The target was small ribosomal subunit protein bS20 from Bacteriovoracales.

Target sequence: MANHKSAKKRIRQTEKRRTNNRWKTTRVRTQVKALRGLIEEGKKDEALKLLPVVQGLMDKLAKSSAMKKASAGRKVSRLAAQVSRLS

Starting antibody Fv: VH: QVELVQSGAEVKKPGESLKISCKGSGYTFTSYSIGWVRQAPGKGLEWMGIIYPGYSDTRYSPSFQGQVTISADKSISTAYLQWSSLKASDTAMYYCARPKWDDFDYGYGYWGQGTLVTVSS VL: DIALTQPASVSGSPGQSITISCTGTSSDIGYDLYVSWYQQHPGKAPKLMIYEDKRASSGVSNRFSGSKSGNTASLTISGLQAEDEADYYCSSDDFVNDIAVFGGGTKLTVL

The two are predicted to dock like this:
């Protein structure tokens, strides 16, 4: 039988990591929504200020293994392209 | 104008393989994802998976992981949906779809005409 | 895990307004839904009507509107017309895992 204390510790650590990842994911999704709103409104200067914030949050989410690095990179790249096309 | 043109209807027997296609035109194929959607007769829409041809990257709904293969050939702007061994329960209409905008959202603004796949003895 | 629940059917008379709901699971509580709405007539491919809470294009009638509150999104159709009789689907995505899901669909009958 597996060590009972080790199994309980691993379950508790997994639940804490999932809670942290949900907070990180919620924060990223909130900022992405804000950025998309700025893009839709054509507010390039504000979008350019928010884009690096979104990228930083995406990078943190990918580093924590909540999101694959390739997915985070693709999402940021596509948002950056949309911002660059604003006049 | 953006178009997604799918391969024609298929009538197959259980155990046979099948690869259906979705050709995109009127846009830069590698700038957008392609999603695949199933609709069994009289049933609702089911999202199957997505491919990002510009990144050679795919994702599957948990319900379809291991059941189908999604691929693309960007040299001919074509995405594919493939079965190695069809089942009668694979009888359905299959759509390919592209997001309206070139971000990572799944708001599918462009749809293929559908490919009807019938699997029966 | 995102699952979207829609009523199986709704009905209304010509000229009335109706609302179709789309509710996320308890795992989505406290998370704003990014929801798309599709109209599907028999034998036709789905048509994107609403993306987020806005019409997908100027070609979509202004009788169609979207809204959301908490984990519930709503499609409202005002001034019902016979041509509005169709199946309606909501869709949302799992942002982290790059997957999407459709609701079960709602059959709208215009009486």
């Amino acid at each position: 039988m597996a060590n009972h204390k080790s199994a309980k510790k691993r379950i508790r650590q997994t639940e804490k990591r999932r809670t942290n990842n949900r907070w990180k994911t919620t924060r990223v999704r909130t900022q992405v929504k804000a950025l998309r709103g700025l893009i839709e409104e054509g507010k390039k200067d504000e979008a350019l200020k928010l884009l690096p914030v979104v990228q930083g949050l995406m990078d943190k989410l990918a580093k924590s293994s909540a999101m694959k690095k390739a997915s985070a990179g693709r999402k940021v790249s596509r948002l950056a392209a949309q911002v660059s096309r604003l006049s | 104008q953006v178009e997604l043109v799918q391969s024609g209807a298929e009538v197959k027997k259980p155990g046979e393989s099948l690869k259906i296609s979705c050709k995109g035109s009127g846009y830069t194929f590698t700038s957008y994802s392609i999603g695949w959607v199933r609709q069994a007769p009289g049933k609702g829409l089911e999202w199957m998976g997505i491919i990002y041809p510009g990144y050679s990257d795919t994702r599957y709904s948990p319900s379809f992981q291991g059941q189908v293969t999604i691929s693309a050939d960007k040299s001919i702007s074509t995405a594919y949906l493939q079965w190695s061994s069809l089942k009668a329960s694979d009888t359905a209409m299959y759509y390919c779809a592209r997001p309206k905008w070139d971000d990572f959202d799944y708001g599918y603004g462009y749809w293929g005409q559908g490919t009807l796949v019938t699997v029966s003895s | 895990d995102i699952a979207l629940t829609q009523p199986a059917s709704v009905s209304g008379s010509p000229g009335q307004s109706i609302t179709i709901s789309c509710t996320g699971t308890s795992s989505d509580i406290g998370y704003d839904l990014y929801v798309s709405w599709y109209q599907q007539h028999p034998g036709k491919a789905p048509k994107l009507m609403i993306y987020e809470d806005k019409r997908a294009s100027s070609g979509v009638s202004n009788r169609f509107s979207g809204s959301k509150s908490g984990n519930t999104a709503s499609l409202t159709i005002s001034g019902l017309q016979a041509e509005d009789e169709a199946d309606y689907y909501c869709s949302s995505d799992d942002f982290v895992n790059d997957i999407a899901v459709f609701g079960g669909g709602t059959k709208l009958t215009v009486l």

Every structure and every effect on binding described here was predicted computationally, and none was measured.

The first variant, Y31F in the light chain (LC; HC is the heavy chain, and each is numbered sequentially), ranked about level with the starting design. This CDR-L1 tyrosine had only grazed target T26 and R29, whereas phenylalanine rested against target W23. Among the changes elsewhere, HC D102 gained contact with target Q82 and LC K54 lost its salt bridge to target E40. The hydroxyl seemed dispensable, but removing it brought no net gain, so the starting design was retained.

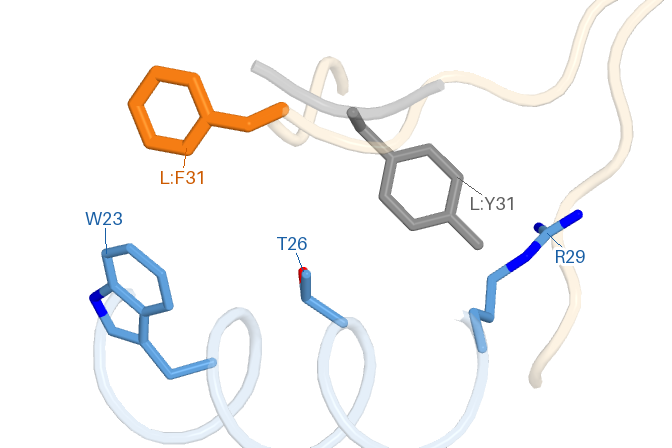
LC Y31F, with the old side chain in gray, the new one in orange, and target W23, T26 and R29 in blue. Throughout, dashed lines are the polar contacts of just the one model drawn; a bond that most other predictions lack is treated as absent in the text.

LC D98I was predicted to impair binding severely. The aspartate, in CDR-L3, had formed salt bridges with target R74 and K75 and a hydrogen bond with target S71. With isoleucine there, the Fv could not be placed reliably on the target. A hydrocarbon side chain can neither balance those positive charges nor accept a hydrogen bond, which probably explained the drop.

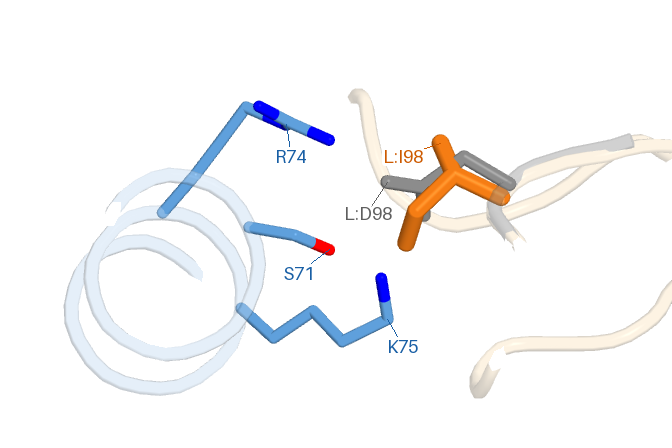
LC D98I near target S71, R74 and K75, with the variant overlaid on the earlier design's pose.

Tyrosine at the same position, LC D98Y, also ranked far lower than the starting design and gave no trustworthy binding mode. Tyrosine can form hydrogen bonds, but it is neutral and much bulkier than aspartate. A hydroxyl on a large ring was apparently no substitute for a compact carboxylate beside target R74 and K75.

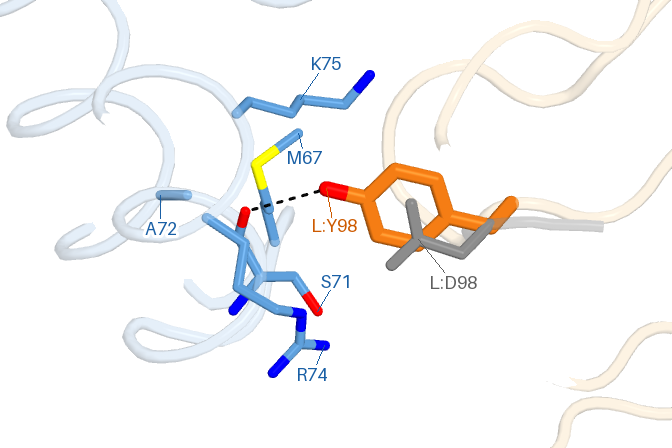
LC D98Y with target M67, S71, A72, R74 and K75.

The framework edit LC Y51D left the ranking essentially unchanged. The tyrosine had made only glancing contact with target R36, and the aspartate found no consistent partner. LC D53 gained a salt bridge to target K33 and HC F104 met target R78, while LC K54 lost its pairing with target E40. The position looked peripheral, and the edit was not carried forward.

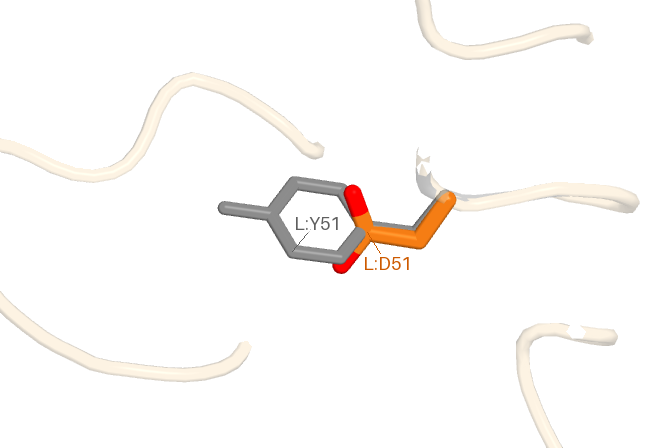
LC Y51D, with the old binder overlaid on the new pose and no target residue close enough to be drawn.

With LC F95R, the design ranked much lower. This CDR-L3 phenylalanine had nestled among target V28, R29, M58, M67 and K75, and the arginine variant had no dependable pose. Valine and methionine offer a greasy surface well suited to an aromatic ring. Arginine would bring a charge onto that surface, close to basic target residues, so both burial and repulsion may have counted against it.

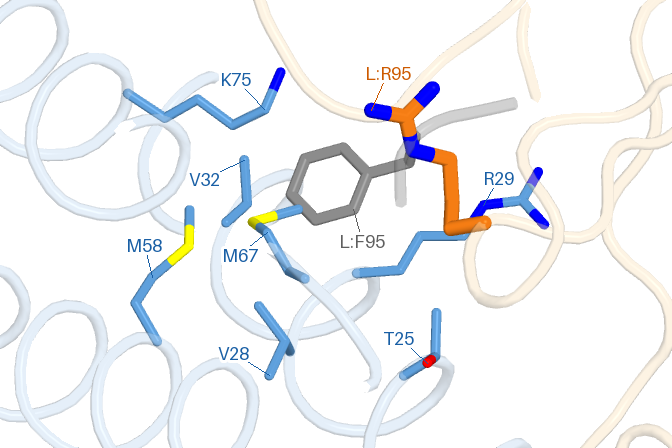
LC F95R among target T25, V28, R29, V32, M58, M67 and K75.

HC Y55R, in CDR-H2, was predicted to impair binding. The tyrosine had lain against target R74, a favorable kind of pairing between an aromatic ring and a cationic side chain. After the edit, the placement of the Fv became uncertain. Repulsion between the new arginine and target R74 was a plausible cause, though there were no reliable contacts to confirm it.

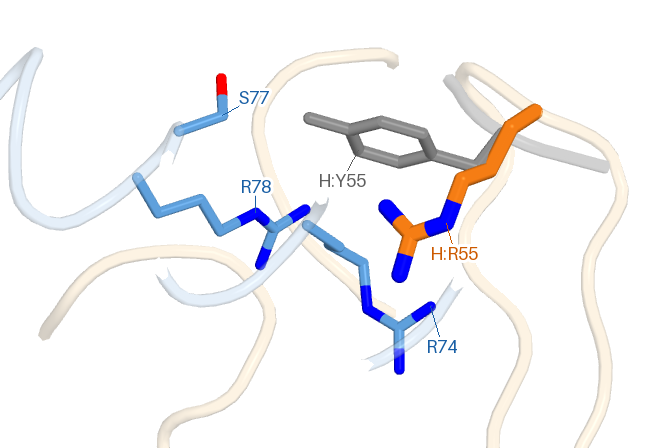
HC Y55R beside target R74, S77 and R78, with the variant superimposed on the earlier design's pose.

HC Y55Q ranked about the same as the starting design and was not kept. Glutamine only brushed target R74 and R78, but new contacts appeared elsewhere: HC W101 with target R36, HC D102 with target Q82, and a backbone hydrogen bond from LC S27 to target R22. Since a neutral polar residue was tolerated, the trouble with arginine probably lay more in its charge than in the missing ring.

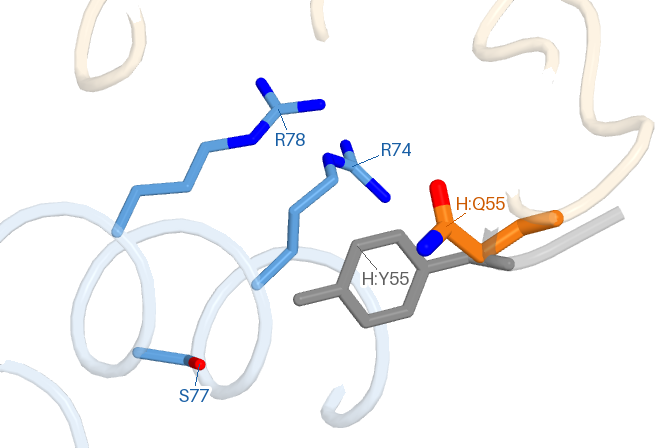
HC Y55Q with target R74, S77 and R78.

Back in CDR-L3, LC D98T ranked lower, and the complex could not be modelled with confidence. Threonine is close to aspartate in size and could in principle hydrogen bond to target S71, but it cannot form salt bridges with target R74 and K75. Together with the isoleucine and tyrosine variants, this pointed to negative charge as the important property, with a small polar side chain softening the loss.

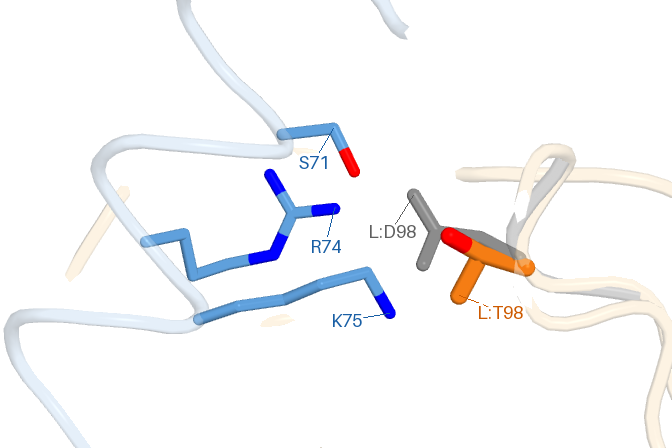
LC D98T alongside target S71, R74 and K75.

LC D93E was predicted to impair binding as well. The original CDR-L3 aspartate had formed a salt bridge with target R29, while the glutamate variant lacked a convincing pose. Glutamate keeps the charge and adds just a methylene, so the result suggested that this site depended on the reach and orientation of the carboxylate too.

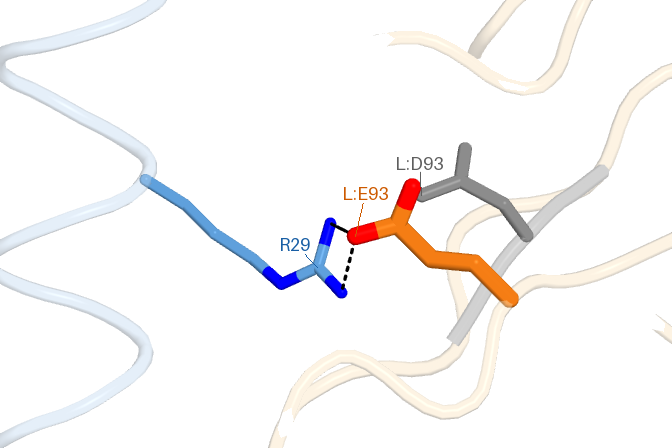
LC D93E next to target R29.

LC Y31L made no appreciable difference to the ranking. Where tyrosine had skimmed target T26 and R29, leucine kept only a faint contact with T26. Tyrosine, phenylalanine and leucine thus fared alike, as might be expected at the rim of an interface. The starting design remained the best design so far.

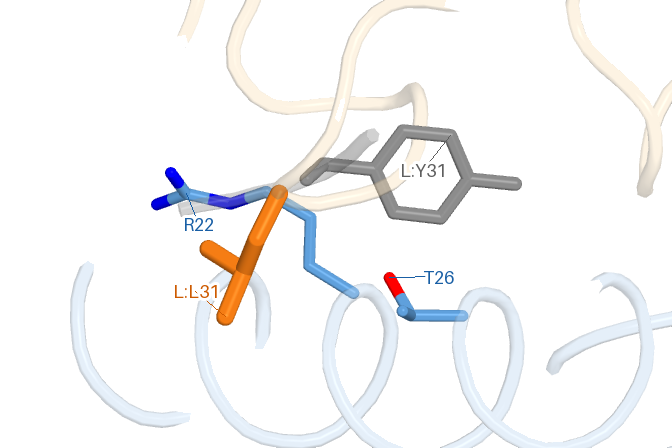
LC Y31L near target R22 and T26, with the old binder superimposed on the new pose.

LC F95N ranked far lower than the starting design, and no credible arrangement of the complex emerged. Asparagine is small and polar, so it would be a poor filler for the space that phenylalanine had occupied against target V28, M58 and M67. Because a neutral replacement was so costly too, the loss of the large hydrophobic ring was the likeliest common cause in both variants at this position.

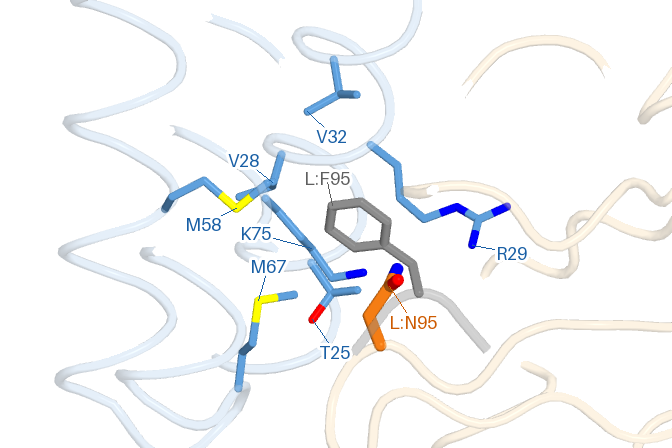
LC F95N with target T25, V28, R29, V32, M58, M67 and K75.

HC Y52W ranked higher and became the best design so far. Both the old and the new CDR-H2 side chain leaned against target R74, so a change of partner did not explain the gain. Tryptophan has a broader, more electron-rich ring system, which may have covered the arginine better and offered a more favorable cation–π interaction.

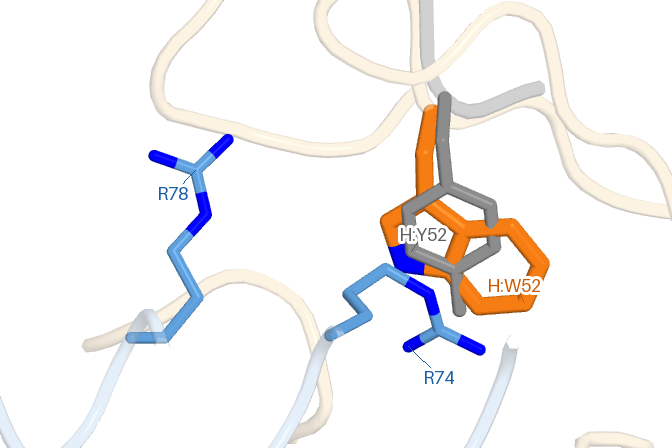
HC Y52W beside target R74 and R78.

LC V96A, added on top of HC Y52W, was predicted to improve binding further and was carried forward. The CDR-L3 valine had sat against target T25 and M67, whereas alanine only just reached target T25, A66 and M67. The neighboring LC F95 also lost its contact with target V28. These thinner contacts did not account for the gain. Removing a branched side chain may have let the loop settle more comfortably, but that remained a guess.

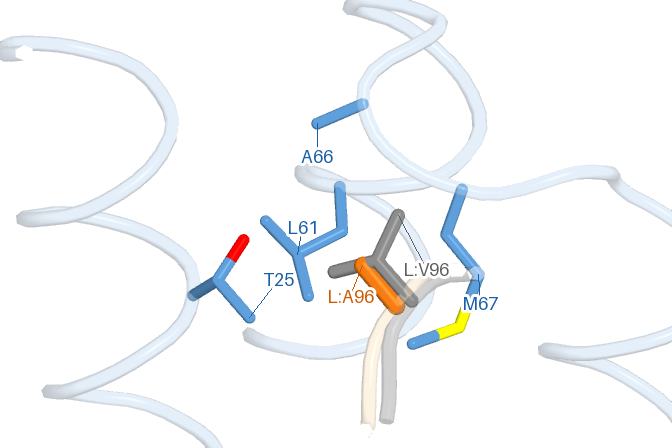
LC V96A near target T25, L61, A66 and M67.

In CDR-H3, HC D102Y ranked lower than the best design so far, which now carried HC Y52W + LC V96A, and was dropped. In that design the aspartate had formed a salt bridge with target R36. Tyrosine instead lay against target R36 and Q82. The ring therefore found a surface to rest on, but this apparently did not repay the loss of a negative charge facing a basic part of the target.

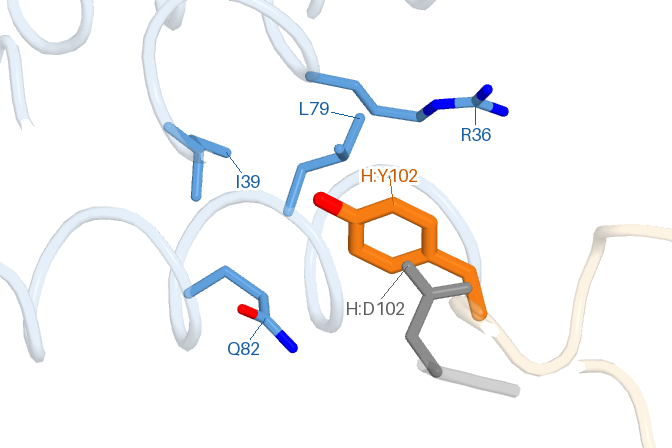
HC D102Y with target R36, I39, L79 and Q82.

One residue along, HC D103G was predicted to improve binding and joined the two edits already kept. The aspartate had rested on target R78 and formed a salt bridge with it, while glycine made a backbone hydrogen bond to target R36. Around it, HC Y55 reached target S77, HC R59 gained a hydrogen bond to target S71, and HC D102 gained a backbone hydrogen bond to target Q82. In exchange, HC D102 gave up its salt bridge with target R36, and HC F104 lost contact with target V32 and K75. Glycine permits backbone angles that other residues disfavor, so it may have allowed CDR-H3 a fit that outweighed the lost charge pairs.

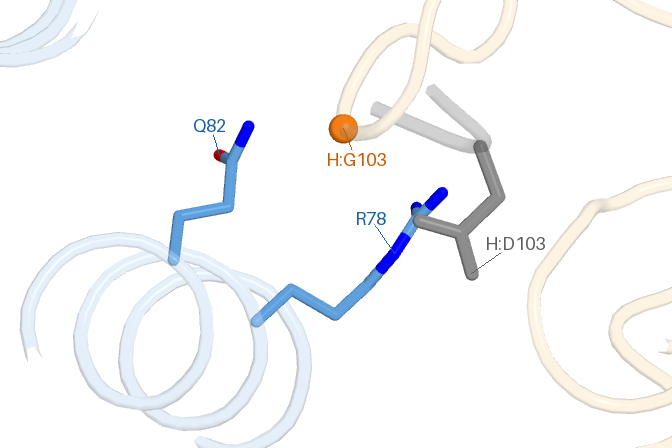
HC D103G near target R78 and Q82, with the old binder overlaid on the new pose.

HC D102Y, tried again with glycine now beside it, ranked far lower than the best design so far. Here the aspartate had touched target Q82 and made a backbone hydrogen bond to it. Tyrosine settled against target I39, Q82 and L86 and hydrogen bonded to the backbone of Q82, and the Fv moved on the target. HC W52 and Y55 both left target R74, for target R78 and A81 respectively. HC Y55 also lost its hydrogen bond to target S77, and HC D57 picked up a salt bridge with target R78. The bulky ring seemed to gain local contacts at the expense of the aromatic cover on target R74. Tyrosine was unfavorable in both backgrounds, and the more flexible loop may have made it more disruptive.

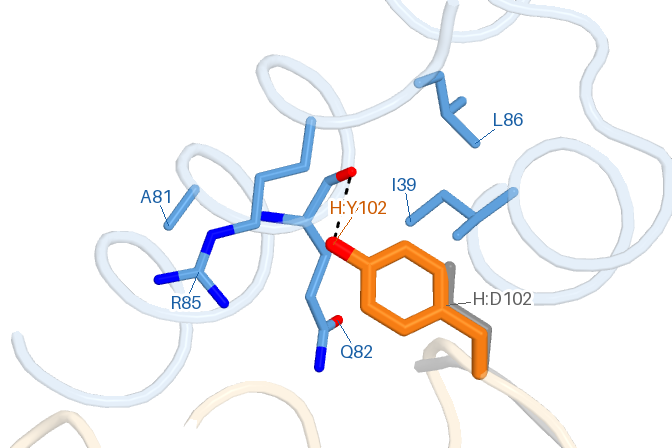
HC D102Y with target I39, A81, Q82, R85 and L86, the old binder being superimposed on the new pose.

The best design overall was HC Y52W + HC D103G + LC V96A. It ranked far higher than the starting design, and its interface was modelled with confidence.

Final antibody Fv: VH: QVELVQSGAEVKKPGESLKISCKGSGYTFTSYSIGWVRQAPGKGLEWMGIIWPGYSDTRYSPSFQGQVTISADKSISTAYLQWSSLKASDTAMYYCARPKWDGFDYGYGYWGQGTLVTVSS VL: DIALTQPASVSGSPGQSITISCTGTSSDIGYDLYVSWYQQHPGKAPKLMIYEDKRASSGVSNRFSGSKSGNTASLTISGLQAEDEADYYCSSDDFANDIAVFGGGTKLTVL

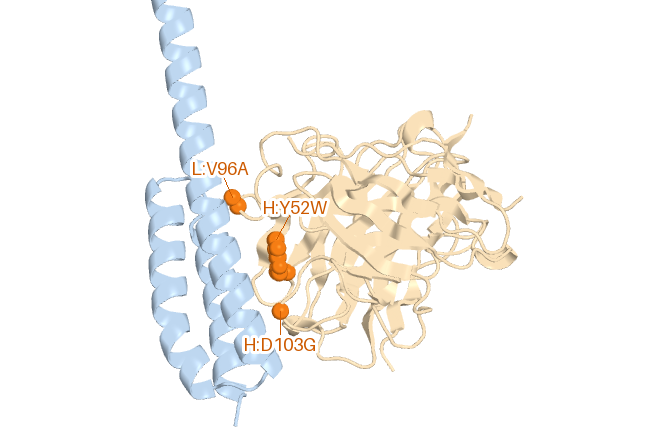
The whole final complex, with the target in pale blue, the binder in pale orange, and the side chains that differ from the start as orange spheres.

Taken together, the predictions favored a binder that met this basic, largely helical surface with well-placed aspartates and aromatic rings. CDR-L3 held the clearest requirements: a large hydrophobic ring at LC 95 for the patch around target V28, M58 and M67, an aspartate at LC 98 for target S71, R74 and K75, and aspartate rather than glutamate at LC 93 for target R29. In CDR-H2, tryptophan was preferred to tyrosine at HC 52, where it joined HC Y55 and D57 around target R74. Small residues were favored at LC 96 and HC 103, while LC 31 and LC 51 were indifferent to the replacements tried. The predictions argued against neutralizing LC D98, putting a polar or charged residue in place of LC F95, facing target R74 with an arginine at HC 55, and swapping HC D102 for a bulky tyrosine.